Minibinder substitutions against pyridoxamine 5'-phosphate oxidase

The target was pyridoxamine 5'-phosphate oxidase from Halobacteria.

Target sequence: MERDDELSIMDDEYSSFRGNRMDEADVDEFLRSQGVGVLSLADDGEAYGVPLSFGYDGERLYFVYLRPEETSKKEAFAAETQRASFTCFDAAGKHDWRSVVVEGSIRPIADDEWSTLSETMAENAWFPSLFSEVEPMQDILGWVLDIESATGLRNRA

Starting minibinder sequence: SVTVKAVKKLLMQGRAFIKRTEERYAATKASPDGGSPEGLAALASYSADLRQINAKLGHWQRELVAAERRRAARGGPPDD

Backbone model:
Amino acid sequence: MERDDELSIMDDEYSSFRGNRMDEADVDEFLRSQGVGVLSLADDGEAYGVPLSFGYDGERLYFVYLRPEETSKKEAFAAETQRASFTCFDAAGKHDWRSVVVEGSIRPIADDEWSTLSETMAENAWFPSLFSEVEPMQDILGWVLDIESATGLRNRA
Amino acid sequence: SVTVKAVKKLLMQGRAFIKRTEERYAATKASPDGGSPEGLAALASYSADLRQINAKLGHWQRELVAAERRRAARGGPPDD
């Protein structure tokens, strides 16, 4: 969008160096176009970032995790995390990139929510990234992040 | 070893991916641009995805049957 009366030479120069804020529609379109990102969890001041494929329905992010054992580090950290973040980005180069950081509360999915999770995952998640050839597994777990904020930045290119 | 609980969830996920991929295939094939190079590439990609997903579902279904047979054999019927 170009609004000539809102731009100045000085504002143009600073926007070129730092990127531009994405509006809500741009963030929504970006998240629907991506299939992977990094979920950041925290436990007592310790950070843990997990690359994951995800589903997105406009209000929530959905994740699945294959549990090869009874308990995992992802599961333990998610249980202690009050507010998680999820970062998606693509970068073709230093002048051609987009990034979105989503923040919100995370919780395990209930058993009666699995069909909704499965349908949402099918919208944009990468099937090969979700279901590796790793076997055996004890369970498959689901998590949902309720989006409280989403901030996007992009380079104009 | 794989559990019945995990396999049932995996099958539900796989069926959802098949349904959505089939919908995308049909929509692309019906679109005015479905015969374009981009449309044909998308159709080929969806077909490859469907083959991969169906192969995984078949594998998981066989593992479920095998796991259930092993459990029944160990559980022993009560009157033998």

All structures and binding effects described here were predicted by computation, not measured in a laboratory.

Step 1. The substitution L10Y, in the binder's first helix, sent computed binding far below that of the starting design. L10 had packed against the target's F131 and M137, and with tyrosine there the model found no reliable pose. Tyrosine is larger and more rigid than leucine and ends in a polar hydroxyl, so it probably fitted this hydrophobic spot poorly. The starting design remained the parent, the best design so far and the basis for the next step.

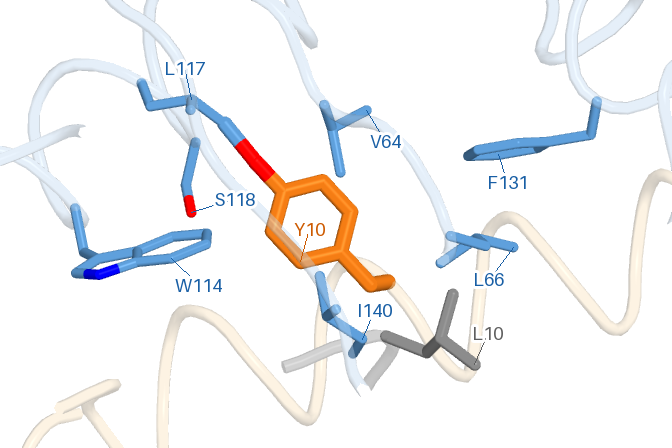
L10Y is shown with target residues including V64, W114, F131 and I140, with the old side chain in gray, the new one in orange and the target's residues in blue. These views use one predicted model apiece and draw its polar contacts as dashes; the text goes by what most predictions agree on, which may be fewer bonds.

Step 2. V2M, in the binder's N-terminal loop, was predicted to diminish binding greatly. V2 had only grazed the target's P136 and M137, yet the methionine variant could not be placed with confidence. So light a contact did not explain so large a loss.

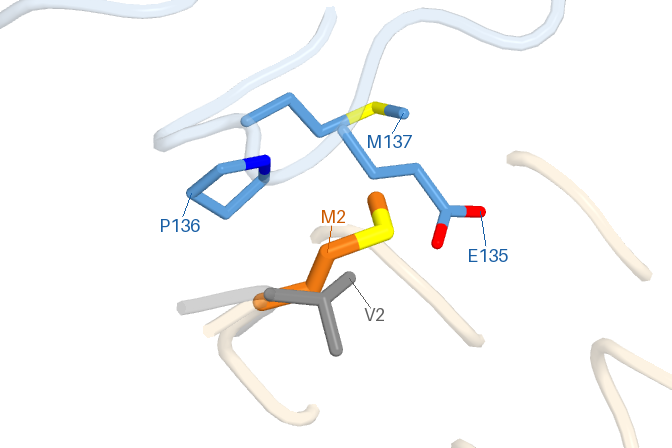
The V2M variant is laid onto the parent's pose, beside the target's E135, P136 and M137.

Step 3. With R20E, in the first helix, predicted affinity fell sharply. R20 had rested against the target's A122 and E123 and formed a salt bridge with E123. Glutamate reversed the charge, likely turning that attraction into repulsion, and no dependable complex emerged.

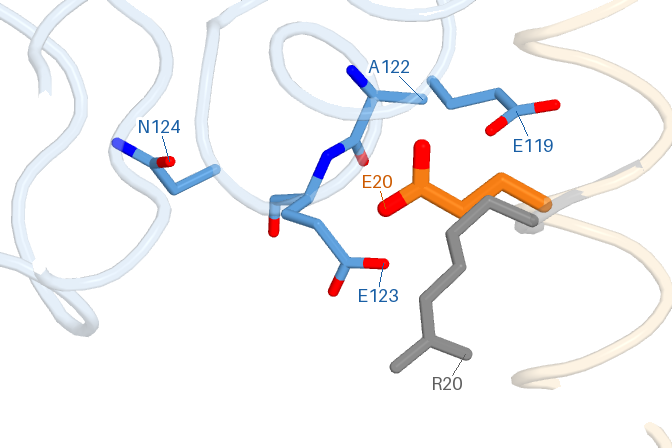
The R20E variant is overlaid on the parent's pose, with the target's E119, A122, E123 and N124.

Step 4. R24E, a turn further along the same helix, scored far below the parent. R24 had hydrogen-bonded to the backbone of the target's A122 and E123, besides packing against E123 and forming a salt bridge with it. The variant had no convincing pose. A glutamate carboxylate cannot donate hydrogen bonds to backbone carbonyls and would repel E123, and either effect could have contributed.

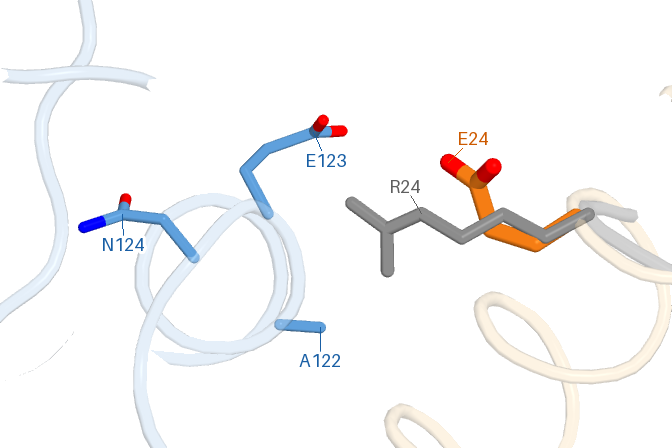
The R24E variant is laid onto the parent's pose, next to the target's A122, E123 and N124.

Step 5. Computed binding went up with L10V, in the first helix. Valine kept leucine's contacts with the target's F131 and M137 and added I140. Next door, the binder's K9 traded its salt bridge with the target's D139 for one with D111. Taken with the tyrosine result, this suggested that a compact hydrophobic side chain let the helix settle better against the target. The L10V design became the parent.

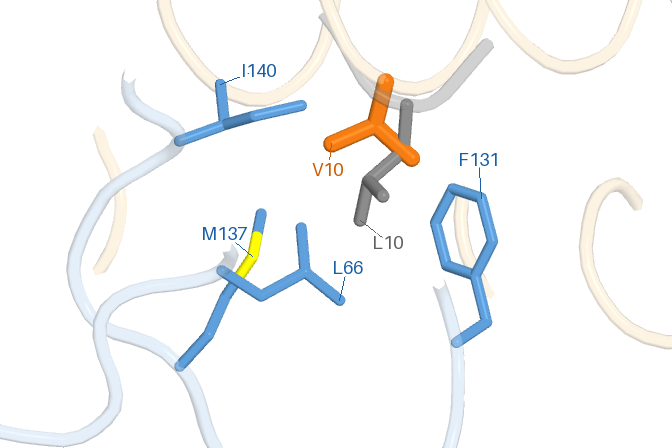
L10V is shown with the target's L66, F131, M137 and I140.

Step 6. V2M, now made alongside V10, left the design much less likely to bind, by the model. In this parent the binder's loop residue V2 packed against the target's M137 and Q138, whereas the variant gave no reliable pose. The longer, more flexible methionine may have fitted poorly, although it had also done badly when this position was scarcely in contact.

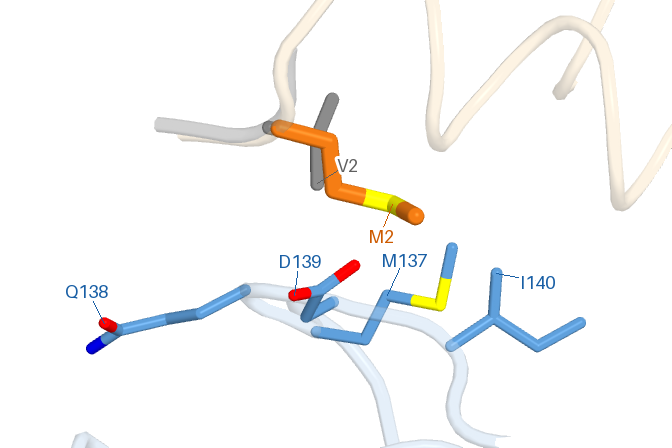
The V2M variant is superimposed on the parent's pose, with the target's M137, Q138, D139 and I140.

Step 7. Predicted affinity fell steeply with H59S, in the binder's second helix. H59 had hydrogen-bonded to the target's E135 in the starting design, but it made no consistent target contact in the current parent. The model nevertheless failed to place the serine variant with any certainty, a result the parent's contacts did not account for.

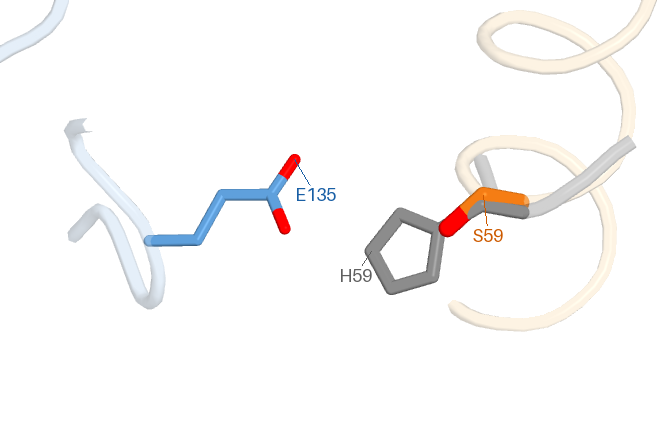
The H59S variant is laid onto the parent's pose, with the target's E135.

Step 8. S1H, at the binder's N-terminus, scored far below the parent. Serine had just brushed the target's Q138. Histidine made no lasting contact, and the binder shifted on the target. The loss may have reflected that shift, but the contacts did not show why it happened.

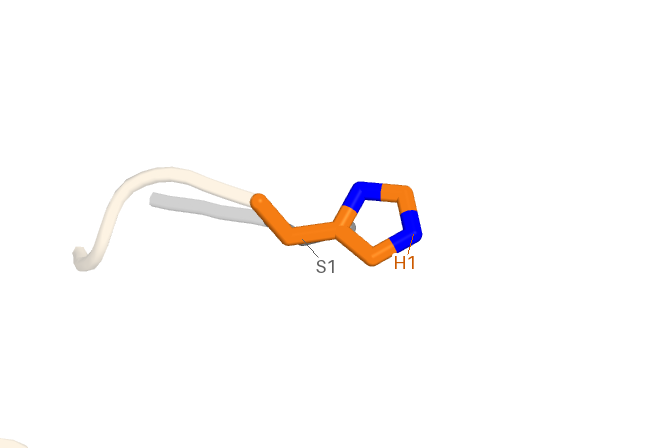
S1H is shown with the parent binder laid onto the new pose and no target residue close enough to be drawn.

Step 9. M12L, in the first helix, left computed binding about level. Methionine had packed against the target's W114, S115 and S118, and leucine retained W114 and S118. Elsewhere, the binder's Q52 gained contact with the target's F127. Either medium-sized hydrophobic side chain seemed able to cover W114. With no clear gain, the substitution was not carried forward.

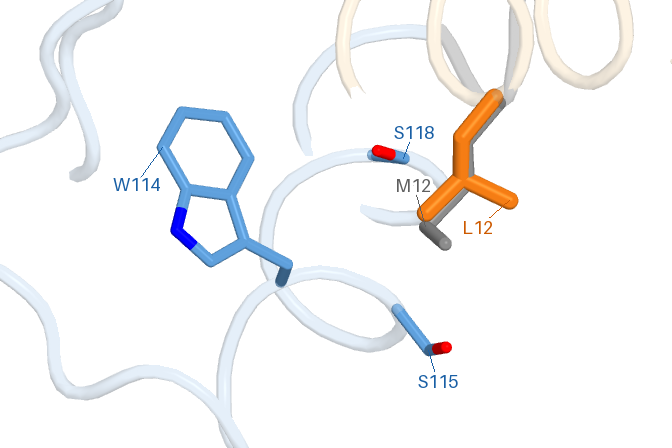
M12L is shown with the target's W114, S115 and S118.

Step 10. A6R, in the first helix, was predicted to diminish binding severely. A6 had sat against the target's D139, and the arginine variant had no trustworthy pose. Although arginine can pair with aspartate, a position close enough for alanine's methyl group to touch the target probably left too little room for it.

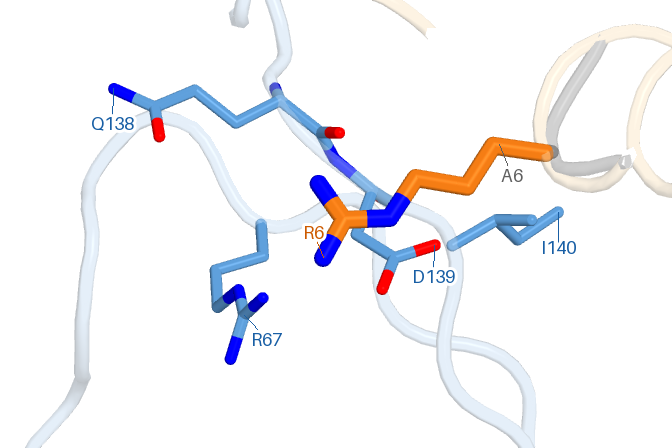
The A6R variant is overlaid on the parent's pose, with the target's R67, Q138, D139 and I140.

Step 11. With K5E, early in the first helix, computed binding went down by a wide margin. K5 had formed a salt bridge with the target's D111, and the variant could not be positioned reliably. As at binder positions 20 and 24, the likely cause was an acidic side chain facing an acidic target residue where a basic one had been.

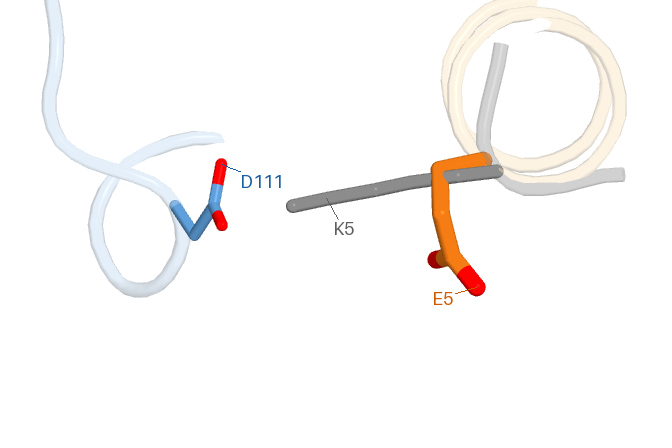
The K5E variant is laid onto the parent's pose, beside the target's D111.

Step 12. R20G made the design far less likely to bind, by the model. Glycine had no side chain to replace arginine's packing against the target's A122 and E123 or its salt bridge with E123, and no convincing complex was predicted. Glycine may also have loosened the first helix. Together with R20E, this suggested that avoiding repulsion was not enough and that the arginine itself was contributing.

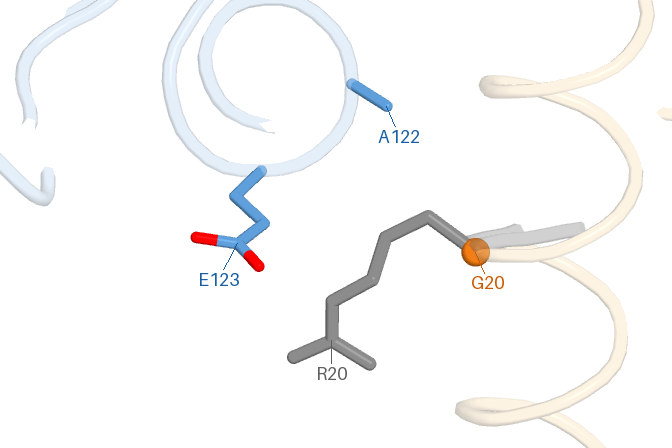
R20G is shown with the target's A122 and E123.

Step 13. Predicted affinity fell heavily with K9W, in the first helix. K9 had formed a salt bridge with the target's D111 and lain against W114 and I140. In a shifted pose, tryptophan packed against the target's V64, L117, M121, L130 and I140 and hydrogen-bonded to S118. The binder's V2 gained contact with the target's P136, while the binder's T3 met Q138 and made a backbone hydrogen bond with M137. However, the binder's K5 lost its salt bridge with D111, V10 left I140, and M12 left W114. Burying the large ring apparently cost more in displaced contacts than it returned.

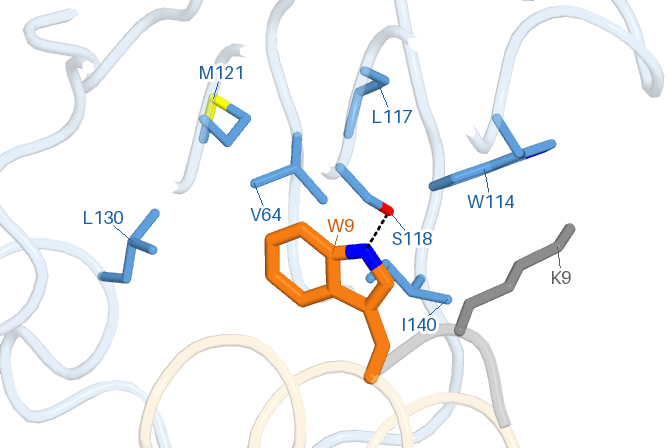
K9W is shown with the target's V64, W114, L117, S118, M121, L130 and I140.

Step 14. R24E, this time made on the parent carrying V10, scored far below that parent. The arginine's hydrogen bonds to the backbone of the target's A122 and E123 disappeared, as did its packing and salt bridge with E123, and glutamate found no regular partner. The binder's R20 also lost its salt bridge with E123, and its F17 lost contact with the target's M121. R24 therefore seemed to help hold this whole stretch of the first helix in place.

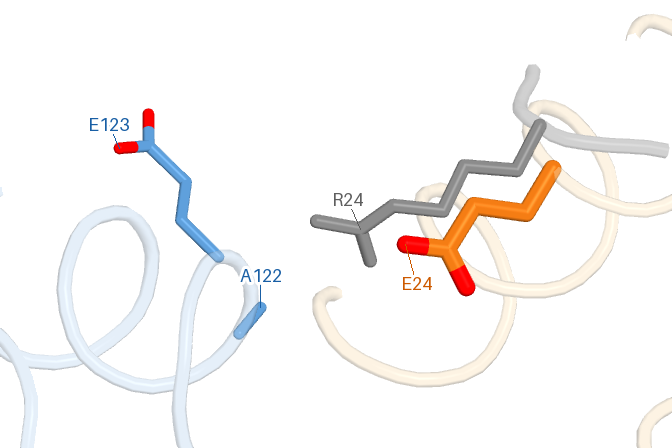
R24E is shown with the target's A122 and E123.

Step 15. K56H, in the second helix, was predicted to diminish binding strongly. K56 had lain against the target's F127 and F131 without forming a salt bridge, and the histidine variant lacked a dependable pose. Lysine's long hydrocarbon stem can pack along aromatic rings, and the shorter, stiffer histidine probably could not span the same surface.

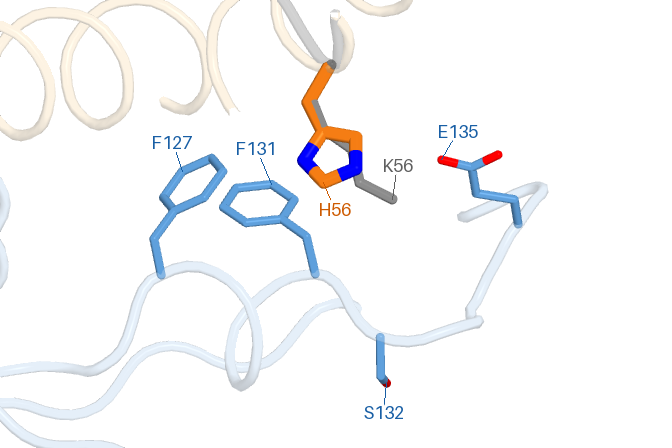
The K56H variant is superimposed on the parent's pose, with the target's F127, F131, S132 and E135.

Step 16. Predicted affinity rose with Q13L, in the first helix. Glutamine had touched the target's S118 and hydrogen-bonded to it. Leucine gave up that bond but packed against V64, M121 and F131 as well as S118. The binder's K9 also gained a backbone hydrogen bond to the target's W114, while its M12 lost contact with S118. In these largely nonpolar surroundings, the wider hydrophobic packing likely outweighed the lost bond. Q13L joined L10V in the new parent.

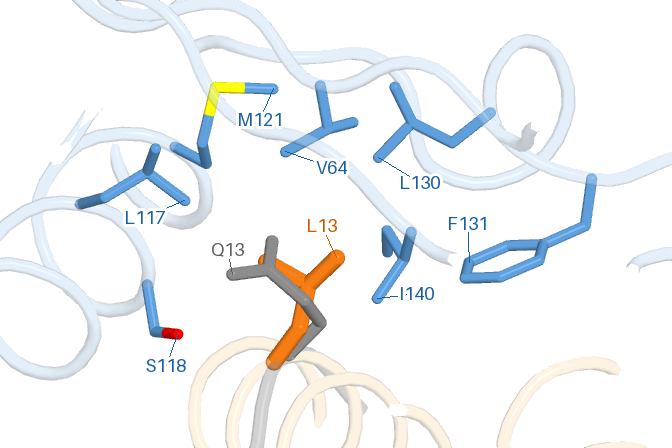
Q13L is shown with target residues including V64, S118, M121 and F131.

Step 17. I53T, in the second helix, brought computed binding down. Both side chains packed against the target's F127, but the smaller, more polar threonine probably suited the ring less well. Farther away, the binder's T3 gained hydrogen bonds to the backbone of the target's M137 and Q138 and packed against Q138. Meanwhile the binder's K5 and K9 lost their salt bridges with D111, and K9 lost its backbone hydrogen bond to W114, which may have added to the decline. The parent kept I53.

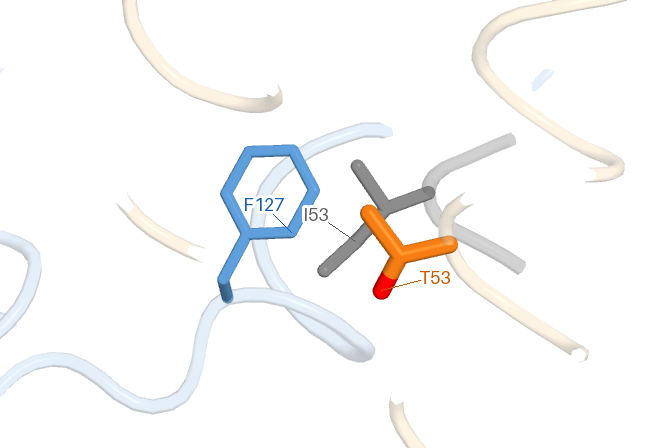
I53T is shown with the target's F127.

The best design overall came from step 16. It carried L10V and Q13L, scored far above the starting design and had a confidently predicted interface.

Final sequence: SVTVKAVKKVLMLGRAFIKRTEERYAATKASPDGGSPEGLAALASYSADLRQINAKLGHWQRELVAAERRRAARGGPPDD

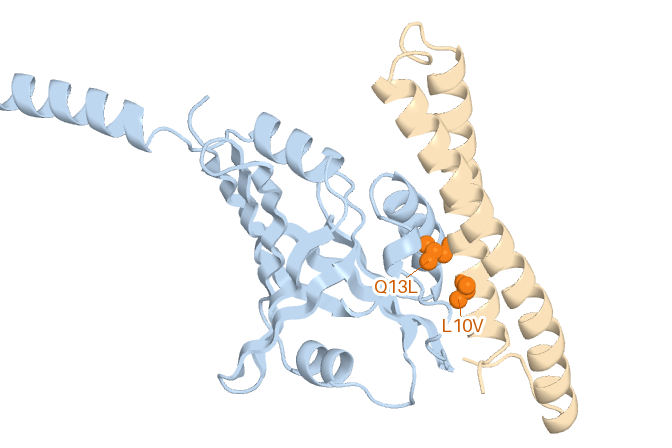
The whole final complex is shown with the target in pale blue, the binder in pale orange and the side chains changed by L10V and Q13L as orange spheres.

The predictions favored a first helix with a hydrophobic center and basic residues on either side. In the center, binder position 10 did best with a compact valine against the target's F131, M137 and I140, and position 13 with leucine against V64, S118, M121 and F131. Position 12 accepted methionine or leucine beside the target's W114. The binder's F17, which was never varied, extended the packing across the target's M121, A122, A125, F127 and L130. On the flanks, the model preferred lysines at positions 5 and 9 to pair with the target's D111, and arginines at 20 and 24 to engage E123 and the nearby backbone. On the second helix, it favored the nonpolar surface of I53 and the long side chain of K56 against the target's F127 and F131 patch.

The predictions argued against acidic residues at binder positions 5, 20 and 24, glycine at 20, and large side chains such as arginine at 6, tryptophan at 9 or tyrosine at 10. Threonine at 53 and histidine at 56 were also disfavored. Keeping the binder's S1, V2 and H59 was preferred over the replacements tried, even though their contacts gave little warning of the predicted losses.